Biochemist: The target is RNA 2',3'-cyclic phosphodiesterase from Streptoalloteichus: MRLFTAVWPPASAVEDLAAALRPVTDAPPEGLRWTPAPRWHLTLCFHGECDEAARDKQVERLRRRAPKASAPTVRFAGSGVFRGVLWVGVEPREDGDAWALSGLAKAAGCNPRGFRAHLTVARWWGSRPDVLPARDLLASYTGPWWSPRELLLVRSDLGRGGSTYTPLARVPLGGRENRDSGEAEDR

The starting minibinder is: KIYYYKLNENVTLEIDDEKEELTEFELEEIVQFIEEMYEELKEELKDKTYRVFEFEYNGLKVKMYVKKR

This is the structural model for those sequences.
Amino acid sequence: MRLFTAVWPPASAVEDLAAALRPVTDAPPEGLRWTPAPRWHLTLCFHGECDEAARDKQVERLRRRAPKASAPTVRFAGSGVFRGVLWVGVEPREDGDAWALSGLAKAAGCNPRGFRAHLTVARWWGSRPDVLPARDLLASYTGPWWSPRELLLVRSDLGRGGSTYTPLARVPLGGRENRDSGEAEDR
Amino acid sequence: KIYYYKLNENVTLEIDDEKEELTEFELEEIVQFIEEMYEELKEELKDKTYRVFEFEYNGLKVKMYVKKR
């Protein structure tokens, strides 16, 4: 089974961004495939092909680590294009939130170094479509501030209707008050 | 370098990153997109009863091996 650990953004952040993109999603460029909003997520760590033992180890890891991880405050801001992907950036509010954000990748079992949180909103298969209208809308877009509440372990299943995501575990994150009381909240 | 990704019991991808420009994370994102597009890829590339579908994804050479039942 193929597994990944991710954050699903809250409805408020999703709805704000979807509204900003509506002019281009209502009149989509040929060849540009929008990711449906219910599938919008931030991947923290890909686990690849896993057996049941590897799945169970990942669930145990998340249950141990997520309650001790700090929830960052972030927003959607910025955009870019990479090899068939249109992505929206994830901007931490303060330096402490940047550390907390990369700390989620570490909690998920991936190296936080080189981790760059992003939201994939569109993809294309063949010739590059006209992405400039979407990029123009996103150039000045900044979303509302939000904090993730949980980490999800997700199974990706390839079936007749394409890929489906099945949440296998939902593990709450710690709040700022769950940090070591001997340290300042901003580090 | 050539990478292999098992999508399920019947489907394996081969991705040839000749330039070695992709991170493991970026490769896995491409695999995830190919999974999402699986039925459309089969339909667009289907002109044969072959077990192997060859295509390009944004300059990458990809082979999809489908096990016969």
């Amino acid at each position: 089974m193929r597994l990944f650990t991710a954050v699903w953004p809250p409805a408020s952040a999703v709805e704000d961004l979807a509204a900003a993109l509506r002019p281009v999603t209502d009149a989509p460029p040929e060849g540009l495939r929008w990711t449906p909003a219910p599938r919008w997520h931030l991947t923290l760590c890909f686990h690849g092909e896993c057996d049941e033992a590897a799945r169970d180890k990942q669930v145990e890891r998340l249950r141990r680590r997520a309650p001790k991880a700090s929830a960052p405050t972030v927003r959607f801001a910025g955009s870019g294009v990479f090899r068939g992907v249109l992505w929206v950036g994830v901007e931490p509010r303060e330096d402490g939130d940047a550390w907390a954000l990369s700390g989620l990748a570490k909690a998920a079992g991936c190296n936080p170094r080189g981790f760059r949180a992003h939201l994939t909103v569109a993809r294309w298969w063949g010739s590059r479509p006209d992405v400039l209208p979407a990029r123009d809308l996103l150039a000045s877009y900044t979303g509302p501030w939000w904090s993730p509440r949980e980490l999800l372990l997700v199974r990706s299943d390839l079936g007749r209707g394409g890929s489906t995501y099945t949440p296998l575990a939902r593990v709450p994150l710690g709040g700022r008050e769950n940090r070591d009381s001997g340290e300042a909240e901003d580090r | 370098k050539i990478y292999y990704y098992k999508l399920n019991e019947n489907v394996t991808l081969e991705i040839d990153d000749e330039k070695e420009e992709l991170t493991e994370f970026e490769l896995e994102e491409i695999v995830q997109f190919i999974e999402e597009m699986y039925e459309e890829l089969k339909e667009e590339l289907k002109d044969k009863t072959y077990r192997v579908f060859e295509f390009e994804y944004n300059g990458l050479k990809v082979k999809m091996y489908v096990k016969k039942r």

Structural biologist: However plausible, these structures and binding effects are predictions, not measurements.

Biochemist: What does the first step, M37L+E40R, do?

Structural biologist: It is predicted to diminish binding sharply. The binder's M37 rests against target R33, and its E40 forms a salt bridge with that arginine. The variant cannot be placed reliably on the target. Repulsion between the arginines is a reasonable guess, but neither swap is isolated.

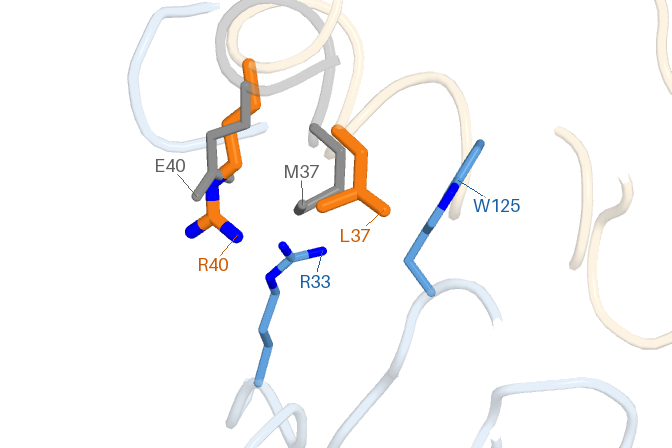
M37L+E40R near target R33 and W125, with old side chains gray, new ones orange and target residues blue. The close-ups each come from a single predicted structure, whose polar contacts are dashed; only those that persist from model to model count as bonds in the text.

Biochemist: And Y57W+L60D, on the binder's third and fourth strands?

Structural biologist: That design is far less likely to bind, by the model. Y57 hydrogen-bonds to the backbone of target R83 and touches R83 and W125, while the binder's L60 also leans on R83. No dependable pose remains, so the bulkier ring, the new charge or both could be responsible.

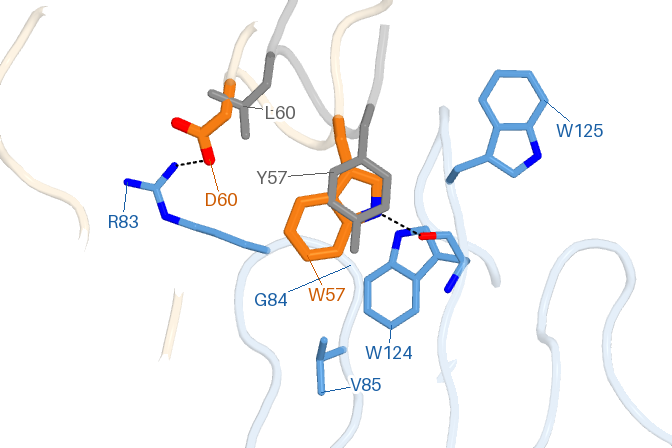
Y57W+L60D beside target R83, W124 and W125.

Biochemist: What about E28D, in the first helix?

Structural biologist: It is predicted to diminish binding greatly. E28 pairs with target R2 and lies against target F46. Aspartate keeps the charge but is one carbon shorter, so reach probably matters, though the new complex is too uncertain to show it.

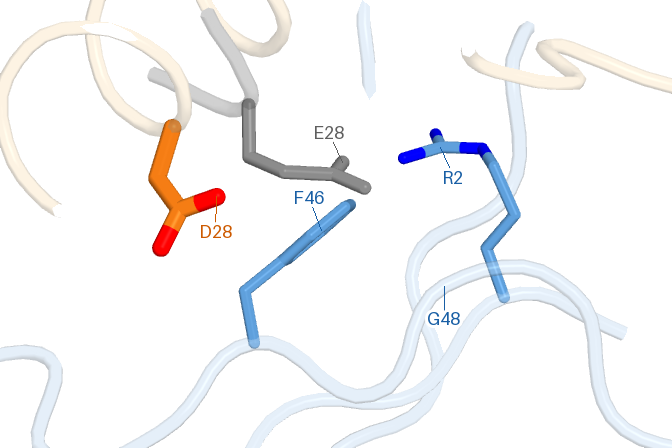
E28D with target R2, F46 and G48.

Biochemist: How does F33S, along the same helix, fare?

Structural biologist: It is predicted to boost binding and becomes the current lead. The phenylalanine sits against target R123 and W124, whereas serine hydrogen-bonds to R123. The binder's E36 and M37 now pack against that arginine, and M37 reaches target W124, suggesting that removing the ring lets its neighbors settle closer.

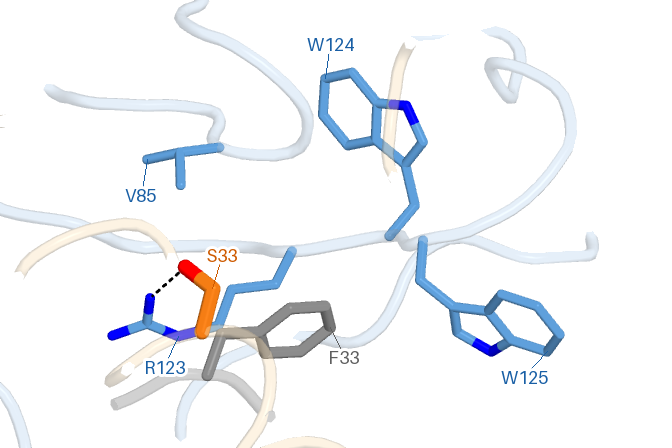
F33S among target V85, R123, W124 and W125.

Biochemist: With S33 in place, what comes of L22A+E35I?

Structural biologist: Predicted binding is about unchanged, so neither swap is kept. The binder's loop residue L22 only grazes the target, and alanine makes no lasting contact. Position 35 trades a salt bridge with target R2 for nonpolar contact with target L158, perhaps an even exchange.

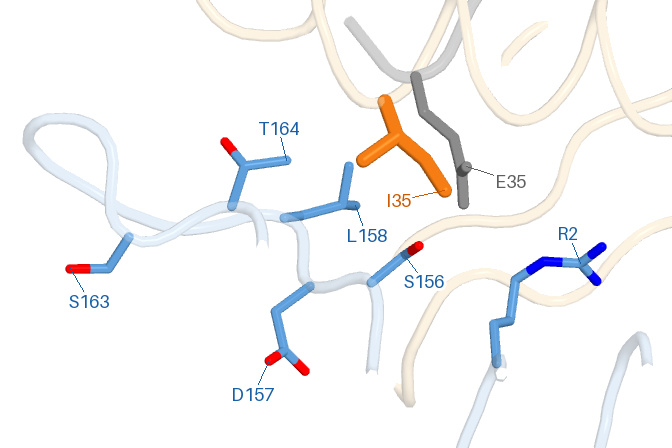
E35I near target R2, L158 and S163.

Biochemist: And F25T+L60D?

Structural biologist: By the model, this variant is much less likely to bind. The binder's F25 ring covers target T43 and F46; threonine instead hydrogen-bonds to the backbone of target G114. D60 gains a salt bridge to target R83, but the binder's E21 and N58 lose their bonds to it. Either swap could carry the cost.

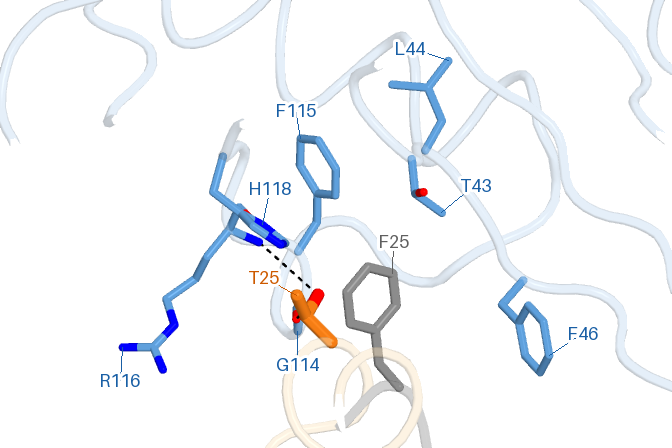
F25T with target T43, F46, G114 and H118.

Biochemist: What happens with E40I+L41Q?

Structural biologist: The pair is predicted to diminish binding. Isoleucine gives up the salt bridge to target R33 and finds no stable partner. Glutamine still meets target W125, as leucine does, though a polar amide may suit that ring less well. Their effects cannot be separated.

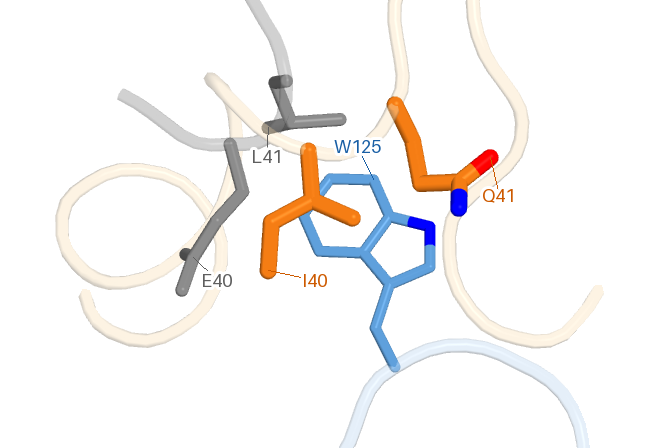
E40I+L41Q near target W125, with the old binder overlaid on the new pose.

Biochemist: How about L22I+E28K?

Structural biologist: It leaves the design far less likely to bind, by the model. I22 has no steady partner. K28 touches target T43 and F46, but loses the salt bridge to R2 and brings positive charge near target R123. Given E28D, I suspect position 28, although this step doesn't isolate it.

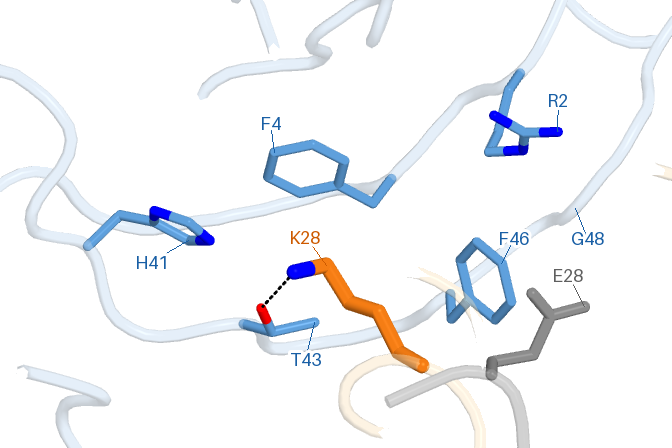
E28K among target R2, T43 and F46.

Biochemist: What does E35A do alone?

Structural biologist: It is predicted to diminish binding. Like isoleucine earlier, alanine loses the salt bridge to target R2 and touches target L158. The binder's E36 also loses its hydrogen bond to target Y165. A methyl group may bury too little surface to repay the lost charge pair, where isoleucine might bury enough.

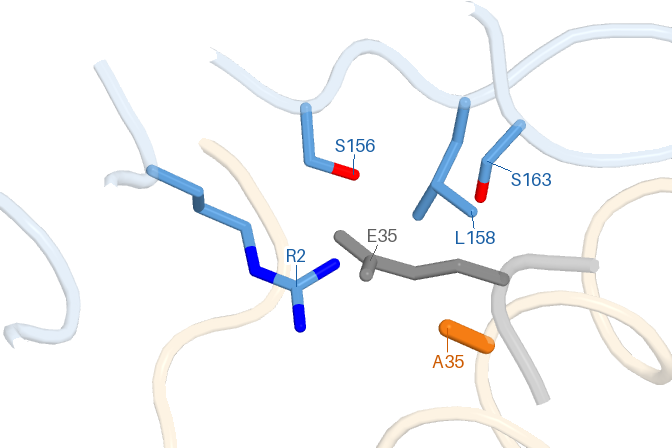
E35A beside target R2, S156, L158 and S163.

Biochemist: And L7W+E56M, in the strands?

Structural biologist: That variant is much less likely to bind, by the model. W7 keeps leucine's contact with target L158 and adds R2, while position 56 only brushes target W125 either way. The binder's F25 slips off target T43, but these contacts don't explain so large a drop.

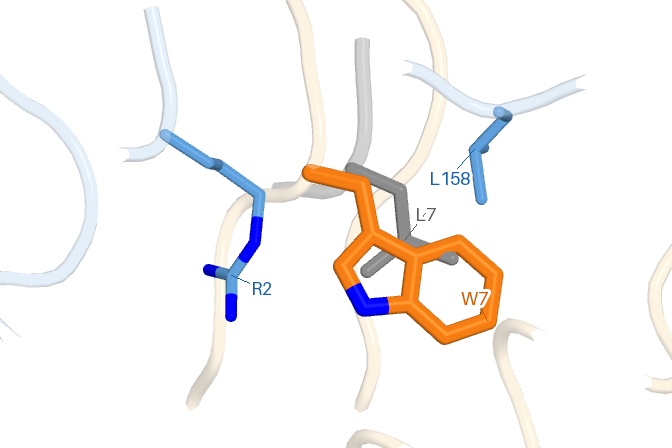
L7W with target R2 and L158.

Biochemist: What follows from I30H+Q32N?

Structural biologist: Together they are predicted to diminish binding severely. In the current lead, I30 rests on target F82, and Q32 touches target F46 and hydrogen-bonds to target Y165. The variant has no trustworthy pose. Greater polarity at 30 or shorter reach at 32 might unseat the helix.

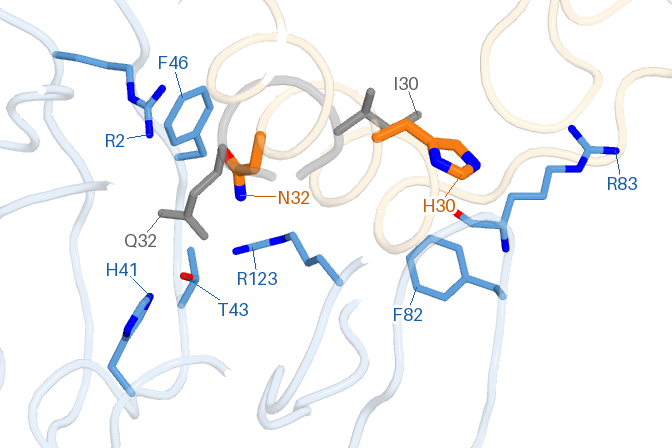
I30H+Q32N near target F46, F82 and R123.

Biochemist: Does Y5K+M37I change anything?

Structural biologist: The design is about as likely to bind, by the model, so the current lead stays. Y5 hardly meets target R2, and lysine holds no contact. M37 spans target R33, R123, W124 and W125, whereas isoleucine keeps only W125. New hydrogen bonds, from binder K6 to target R2 and binder E36 to target S163, may compensate.

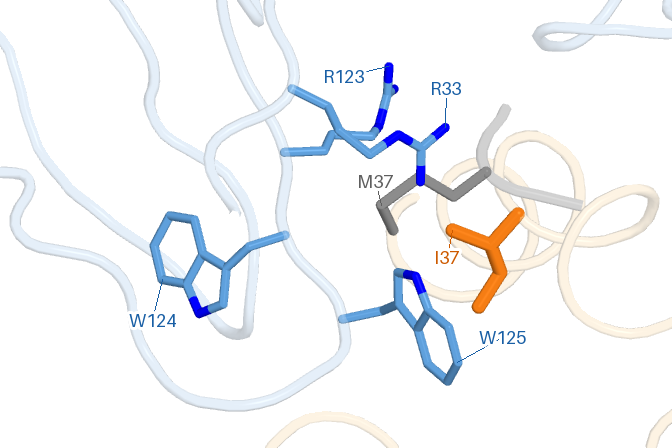
M37I among target R33, R123, W124 and W125.

Biochemist: What about L60E by itself?

Structural biologist: It is predicted to diminish binding steeply. Glutamate keeps leucine's contact with target R83 and even adds a salt bridge. Yet the binder's Y57 stops packing against R83, and its N58 loses a hydrogen bond to target W124. An acid here seems to disturb its neighbors, which would also fit both steps containing L60D.

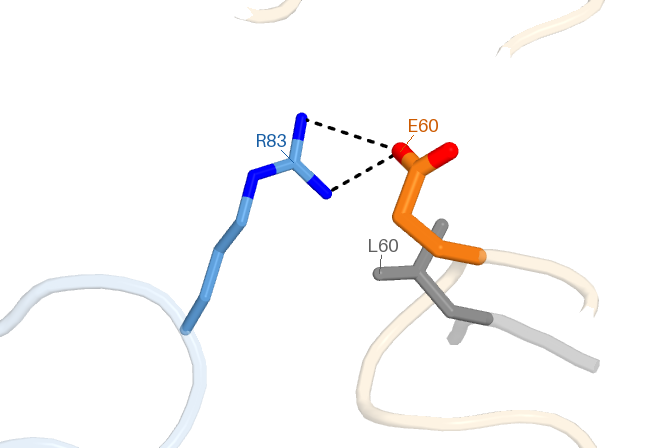
L60E beside target R83.

Biochemist: And E29I+E40D?

Structural biologist: This design is more likely to bind, by the model, and becomes the current lead. E29 touches target F46 and makes polar bonds to target H118, T120 and R123. Isoleucine instead nestles among the rings of F46, F82 and H118, which plausibly prefer a nonpolar partner. The binder's D40, though shorter, retains the salt bridge to target R33. The credit belongs to the pair.

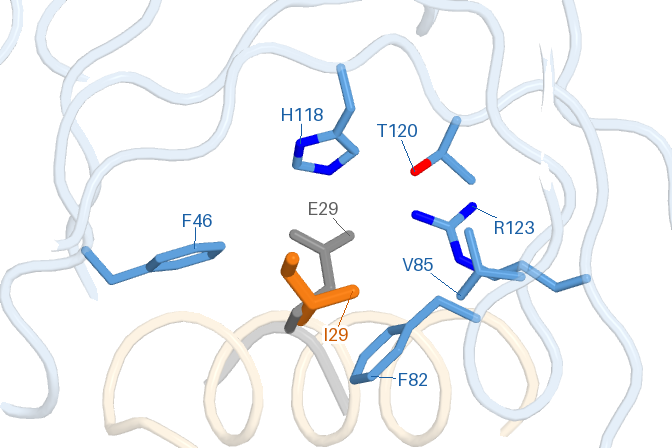
E29I among target F46, F82, H118 and T120.

Biochemist: On that background, what does M37F+L41I do?

Structural biologist: It is predicted to boost binding, and both swaps stay. F37 keeps methionine's contacts with target R123, W124 and W125 and adds R33, while I41 takes over leucine's contact with W125. An aromatic ring may fit well among arginines and tryptophans, but its share isn't isolated.

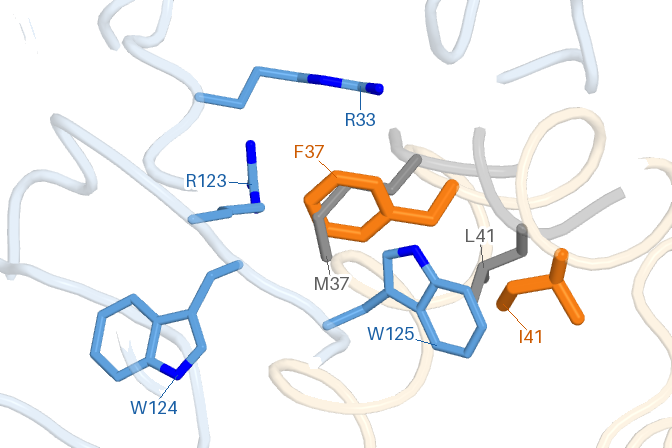
M37F+L41I with target R33, R123, W124 and W125.

Biochemist: Which design is best overall?

Structural biologist: The one carrying E29I+F33S+M37F+E40D+L41I, which by the model is far more likely to bind than the start: KIYYYKLNENVTLEIDDEKEELTEFELEIIVQSIEEFYEDIKEELKDKTYRVFEFEYNGLKVKMYVKKR

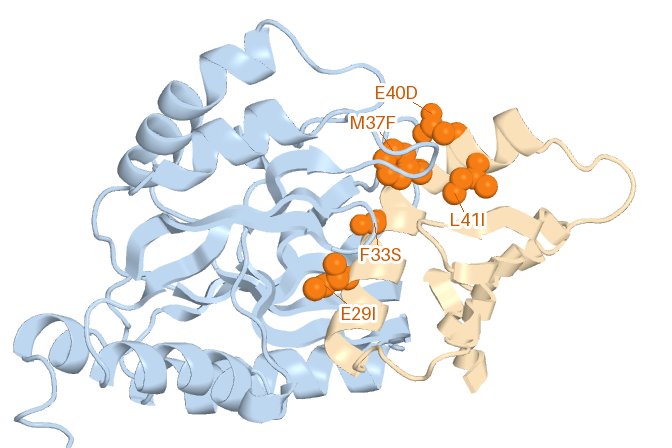
The final complex, with the target pale blue, the binder pale orange and side chains changed from the start as orange spheres.

Biochemist: So what does this target want from a binder?

Structural biologist: The predictions favor a helix that offers nonpolar side chains to the target's rings and acids to selected arginines. Binder F25, I29 and I30 cover the patch formed by target F46, F82 and H118. A small, polar S33 meets target R123, while binder F37 and I41 lie against target W125. The binder's E28 and E35 pair with target R2, its E36 with target R39, and its D40 with target R33. Beyond the helix, binder Y57, N58 and a nonpolar L60 surround target R83.

The clearest things to avoid are shortening E28, trimming E35 to alanine and putting an acid at 60. Paired swaps also caution, less directly, against positive charge at 28, losing the acid at 40 or the ring at 25, altering I30 and Q32, and tryptophan at 7 or 57.